# A minibinder on the helix and strand of N5-carboxyaminoimidazole ribonucleotide mutase

On N5-carboxyaminoimidazole ribonucleotide mutase, the binder covers a helix bearing both charged and nonpolar side chains, the exposed edge of a neighboring β-strand, and the surrounding loops. All structures and binding effects described here come from computation, with nothing measured.

The target sequence: MASEKKKIAQSASKASSAKTDASKTPDVGIIMGSDSDLETMKEAAKVLHEFKIPYEIRVISAHRTPDDMAEYAKTAIDRGLKVIIAGAGGAAHLPGMTASHTTLPVIGVPVVSRTLGGIDSLYSIVQMPAGIPVATVAIGNAKNAGLLAAQILSIADKSLQNKLQEYRQSMAEESRAKNKKL

The starting binder, 64 residues long: QRIRGPLDEALDIIKDFLKRLRDNGDDGDYSVVIPFHPDDDDDDYVEAHIFDEDGDDIDVDVDD

In silico complex, binder last:
């Protein structure tokens, strides 16, 4: 029992640190503490994918140590990350813990929870003390987390700025097409 | 075997694989890493890695 739990924690640590391709660095890290969050958080990855933004998704097992998650945040700048998207449900400590260990912008996604529909997740994320911000999107809205990350990156990337303008144009055209059907 | 393909397909394979493990009574914690590098030769493919409790790569089996 105890040795299996130690192996599980060691396995999660290896996954969080060892398998990043050192020749390619992502711009955005998408992190979560459970694979049950993948269904929500994949919408952030889809946005980044469509914009051709390098990213990584990391799911670190529920038995991982807090030190492994803090190490991800502490090393993020040196690894070339620019933005971190962190999703968590319930007592959603991951986004705040991440933000306390890095100066990178952290975008928090409150994941729907069984007990309070995600309100507990939202409050756990937005109630950060002054000085350690988390930019929080609506409950379950990982798509907007992906878009906000792209917008942050676009400040220094004219090509991405143009892609975002085209994205906005496509939404406007789609809206006009729906009005014609009325 | 590594999972390679479009993002949605890779995510579906991972989800189905982890569900099968849980349905068979495997309560192990697995870790997932999915890097995307758009300047690779493959058109928009991701390469996903699943690690077992010991940190070893897992081959994802296709159903019989």

The binder lays its helix against the target helix around D35 to K46 and pairs its second strand with target Y55 to V59. Each variant makes swaps in the parent sequence, the best binder so far, and is compared with it. Because swaps come in groups, explanations are inferences.

## The paired strand and the helix

The first variant is D29→E + V32→N + V33→N. Binder D29 rests on target H63, V32 packs against and shares backbone hydrogen bonds with target V59, and V33 lies against target R58. The combination is a large predicted loss for binding. No reliable pose emerges, perhaps because asparagine is more polar than valine and less suited to a strand.

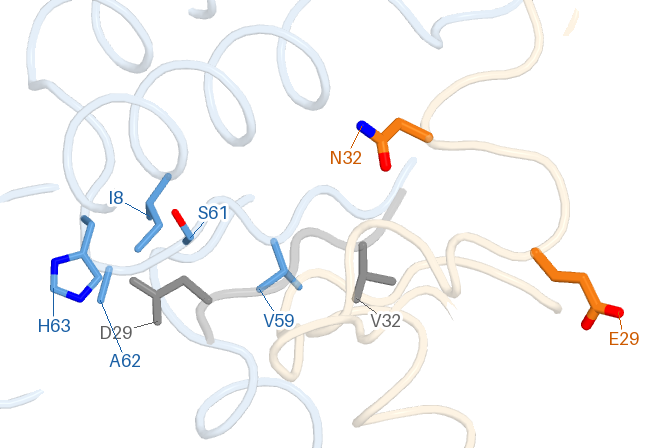
D29→E and V32→N overlaid on the parent pose near target V59, S61 and H63, with old side chains gray, new ones orange and target residues blue. The close-ups each come from a single predicted structure, whose polar contacts are dashed; the text follows the consensus of the predictions, so the two can differ.

In L7→E + K15→E, the binder's leucine starts out against target A45 and K46, and its lysine in a salt bridge with target E39. With these swaps, the binder is expected to bind much more loosely. Its placement is uncertain, but one glutamate would put charge on a nonpolar contact and the other would face a like charge.

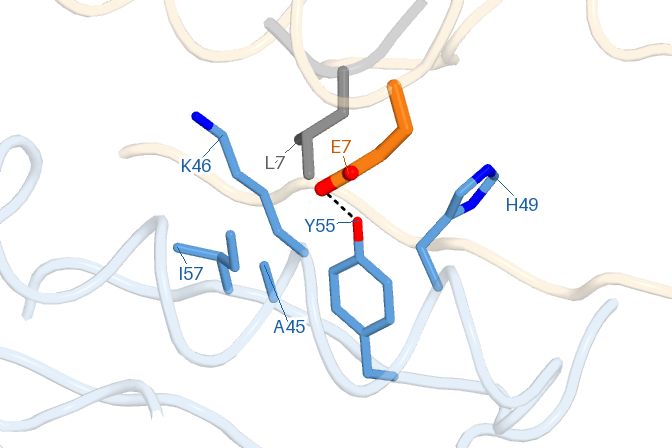
L7→E beside target A45, K46 and H49.

L7→Y + E53→A + G55→S replaces the same leucine, along with binder E53, whose backbone hydrogen-bonds to target S11, and G55, which grazes target S11 and K14. The predicted effect is much weaker binding. The complex cannot be modelled with confidence, though tyrosine may be too bulky for the leucine's place.

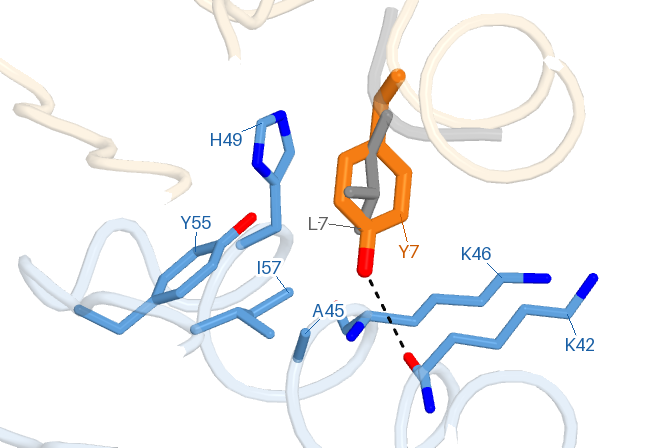
L7→Y among target K42, A45, K46 and H49.

## The strand and its flanking loops

V32→T + D39→E + D44→E alters the valine paired with target V59, an aspartate with no steady partner, and binder D44, which hydrogen-bonds through its backbone to target H49 and forms a salt bridge with target K52. The modelled binder grips less firmly than the parent sequence. Binder T32 now only brushes the target strand and E44 only brushes target H49. Loosening at both sites plausibly outweighs a new contact between binder L18 and target V59.

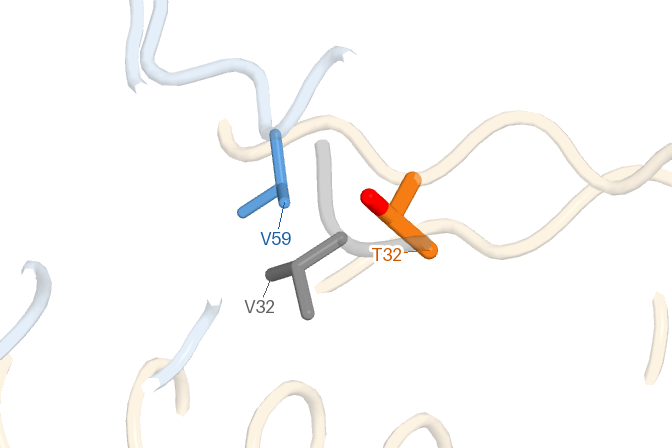
V32→T next to target V59.

In H37→Q + F51→I, the original histidine leans on target K24 and the phenylalanine on target A15 and K19. The predicted effect on binding is about neutral, and the parent sequence is kept. The pose shifts, with binder Q37 hydrogen-bonding to the backbone of target K24 and T25 while I51 just reaches target R64. Binder V33 and F36 lose some packing, so gains and losses may cancel.

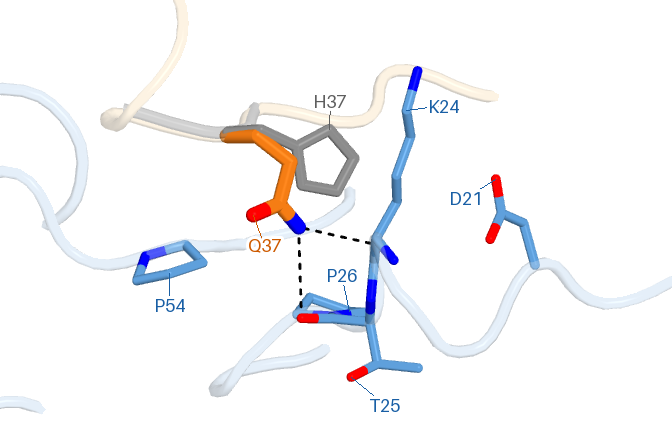
H37→Q near target K24, T25 and P54.

P38→M + D39→E + D52→N exchanges a proline that sits against target K52 and P54, plus two aspartates without lasting contacts. This is a computed loss for binding. There is no dependable pose to inspect, but the proline's rigidity may help shape the loop.

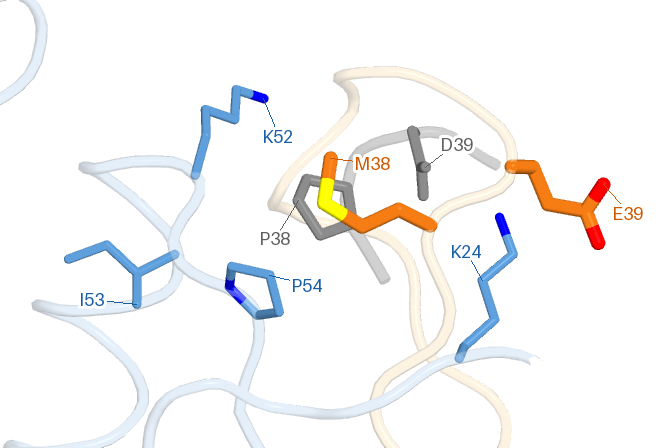
P38→M and D39→E overlaid on the parent pose near target K24, K52 and P54.

Y30→H + D40→H + D44→F changes a tyrosine that skims target S61 and the aspartates paired with target K24 and K52. Once it carries these swaps, the binder is predicted to bind far more loosely. No convincing complex forms, possibly because both lysines lose their acidic partners.

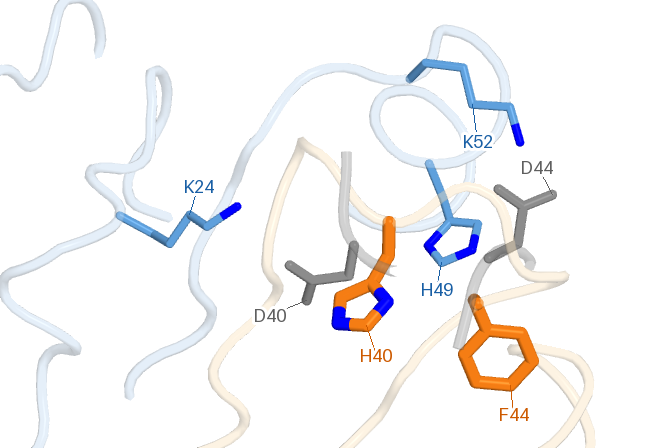
D44→F and D40→H overlaid on the parent pose beside target K24, H49 and K52.

P38→A + D39→N + D54→T returns to the proline against target K52 and P54 and its unengaged neighbor, and adds binder D54, whose backbone bonds to target K14. Binding is expected to get much weaker. The pose is again unresolved. Losing the proline may matter here too, as may removing negative charge near a lysine-rich surface.

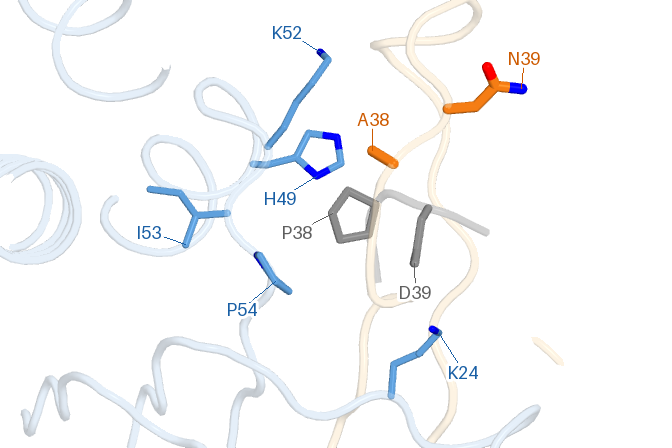
P38→A and D39→N near target K52, I53 and P54.

## Side chains across the helix and strand

In L11→K + E53→A, the outgoing leucine lies against target L38 and K42, and the glutamate's backbone bonds to target S11. The resulting binder is expected to grip less firmly than the parent sequence. Binder K11 keeps the packing and gains a salt bridge to target E39, but brings its charge close to target K42, while A53 has no steady contact. The repulsion or the lost hydrogen bond could outweigh the new bridge.

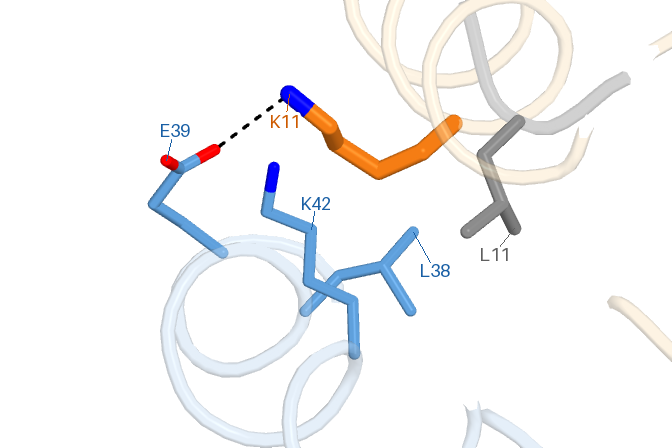
L11→K among target L38, E39 and K42.

L11→W + V32→H + F36→I alters that leucine, the valine on target V59, and binder F36, which pairs with the backbone of target Y55 and nestles among H49, K52, I53 and Y55. The computed effect on binding is strongly negative. With no trustworthy pose, crowding by the two new rings and loss of the aromatic at 36 remain possible causes.

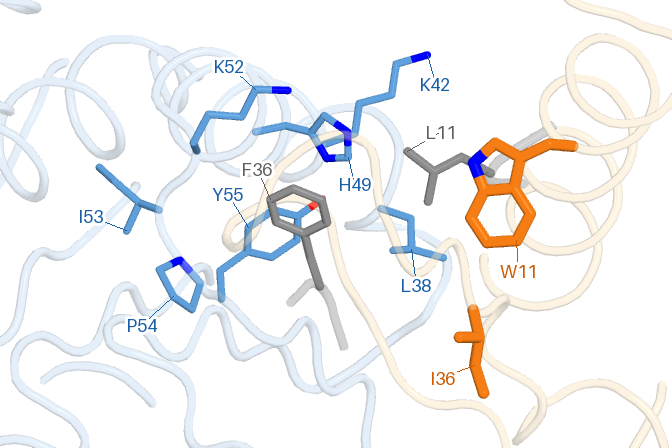
F36→I and L11→W overlaid on the parent pose, with target L38, K42, H49 and Y55.

I14→V + I34→R + D40→L involves a light touch on target L38, packing and backbone pairing with target I57, and the salt bridge to target K24, respectively. It is a major predicted loss for binding. The binder finds no well-defined position, and an arginine forced against the nonpolar target I57 is a reasonable suspect.

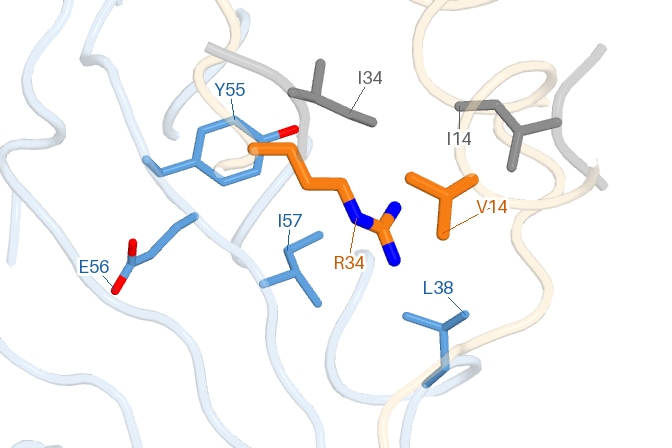
I34→R and I14→V near target I57 and L38.

K15→L + S31→D + F36→Y replaces the lysine bridged to target E39, a serine grazing target V59, and the phenylalanine beside target H49 and Y55. With these swaps, the binder is predicted to bind more tightly, and this becomes the parent sequence. Binder L15 settles against target L38, E39 and K42. D31 hydrogen-bonds to target S61 and forms a salt bridge with R64, while Y36 preserves the phenylalanine's contacts. Added nonpolar packing and new polar bonds could both contribute.

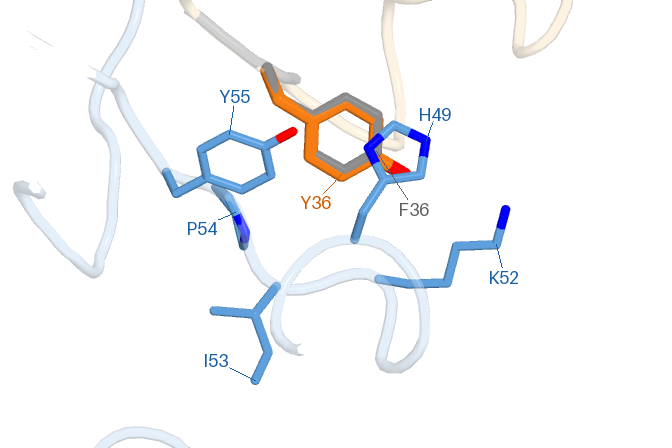
F36→Y among target H49, K52, I53, P54 and Y55.

In L11→V + V33→I, the leucine currently touches target K42 and the valine target R58. The predicted effect is stronger binding, and both swaps are carried forward. Binder V11 contacts target L38 as well as K42, I33 stays on target R58, and L15 reaches target D35. The smaller valine may let the helix seat better, even though binder L7 leaves target H49 and binder D8 and D12 approach like charges.

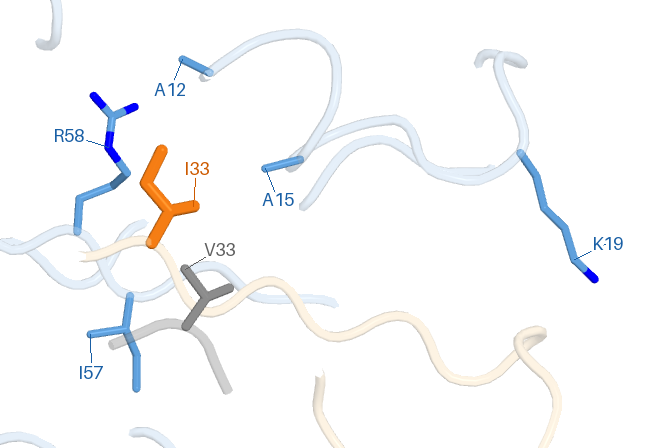
V33→I near target I57 and R58.

## Along the strand edge

V32→T + V46→M changes the valine on target V59 and another that lightly touches target H49 and Y55. The modelled binder grips much less firmly than the parent sequence. The pose shifts, and binder M46 packs against target H49 and Y55, while T32 keeps its backbone pairing but loses its packing on target V59. Threonine has roughly valine's shape, so its hydroxyl may be the problem, although methionine could also displace the binder.

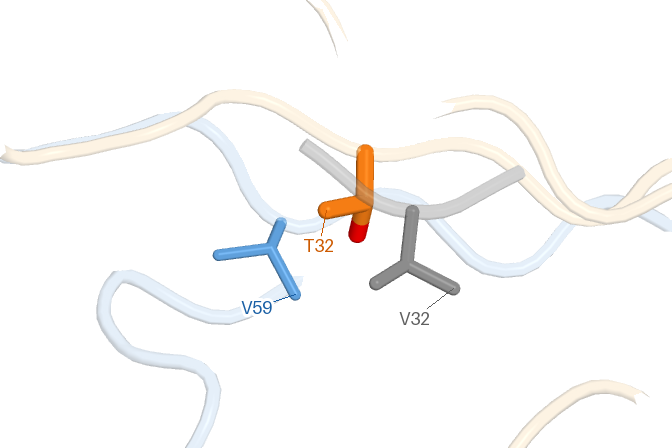
V32→T beside target V59.

R22→V + V32→Y swaps the arginine bridged to target D35 and, again, the valine on target V59. The predicted effect on binding is sharply negative. Binder Y32 retains both pairing and packing, but V22 has no steady partner and binder R4 approaches the like charge of target K42. The missing salt bridge is a plausible cause, though the tyrosine's bulk cannot be excluded.

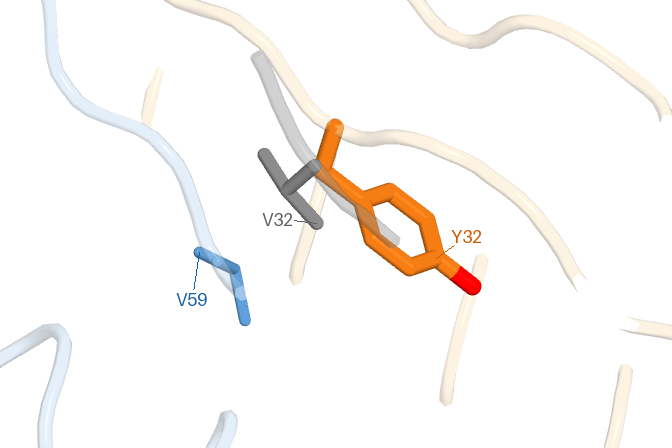
V32→Y against target V59.

In D31→E + P35→S + H37→D, the aspartate engages target S61 and R64, the proline skims target Y55 and E56, and the histidine contacts target S23, K24 and P54. The set is a computed gain for binding and becomes the parent sequence. The longer E31 forms a salt bridge with target R58 and packs on target I60, while binder S35 and D37 touch only lightly. The new charge pairing may help, as may relieving the strand of a proline.

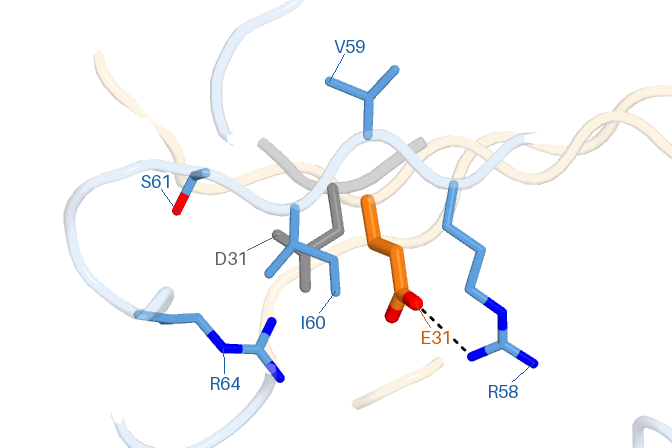
D31→E among target R58, I60, S61 and R64.

## The periphery

R2→I + I50→V + D56→N changes binder residues with no persistent target contact. The binder is expected to bind about as before, and the parent sequence stays. The replacements make no steady contacts either, which probably explains the indifference.

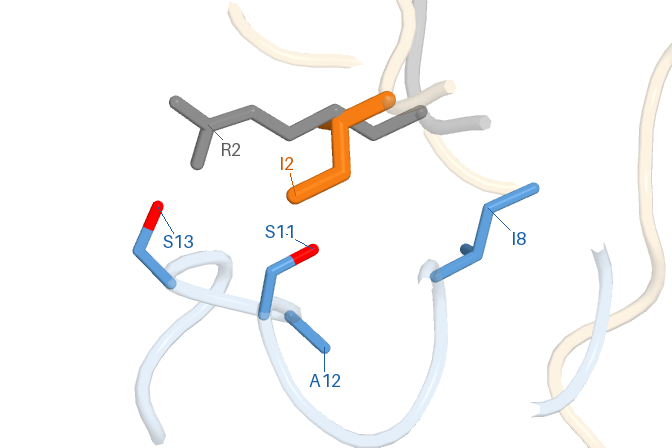
R2→I, with the parent overlaid on the new pose, near target I8, S11 and A12.

Y45→E + E47→S + D57→E also starts from positions without stable partners in the parent sequence. Binding is predicted to get neither stronger nor weaker, and the swaps are not kept. Binder E45 brushes target H49 and E57 brushes target K14, apparently too lightly to matter.

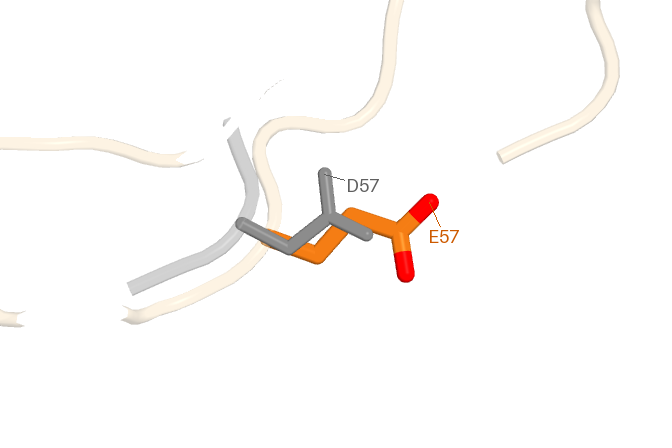
D57→E, with no target residue close enough to be drawn.

## What the target wants

The best design carries L11→V + K15→L + S31→E + V33→I + P35→S + F36→Y + H37→D. It has a confidently modelled interface and is predicted to bind far better than the starting binder.

Its sequence: QRIRGPLDEAVDIILDFLKRLRDNGDDGDYEVIISYDPDDDDDDYVEAHIFDEDGDDIDVDVDD

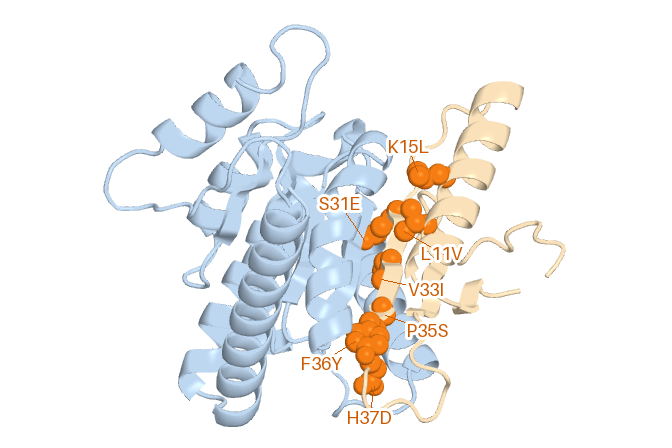
The final complex, with the target pale blue, the binder pale orange and side chains that differ from the start as orange spheres.

On the binder's helix, the predictions favor aliphatic side chains of modest size: leucine at 7 against target A45 and K46, valine at 11 against target L38 and K42, and leucine at 15 and 18 toward target D35. Complementary charges flank them, with binder D8 meeting target K42 and K46 and binder R22 meeting target D35.

On the strand, they favor backbone pairing supported by nonpolar, β-branched residues, with binder V32, I33 and I34 on target V59, R58 and I57. An aromatic at 36 fits beside target H49 and Y55, and an acid at 31 can reach a target arginine. In the loops, binder P38 and D44 hold the region around target K52, and binder D29 meets target S61.

The predictions argue against charge at binder positions 7, 11 or 34, a large ring at 7 or 11, removal of R22, P38 or D44, and replacement of V32, where every variant tried fares worse. Each of these warnings rests on grouped swaps, so none is established for a single residue.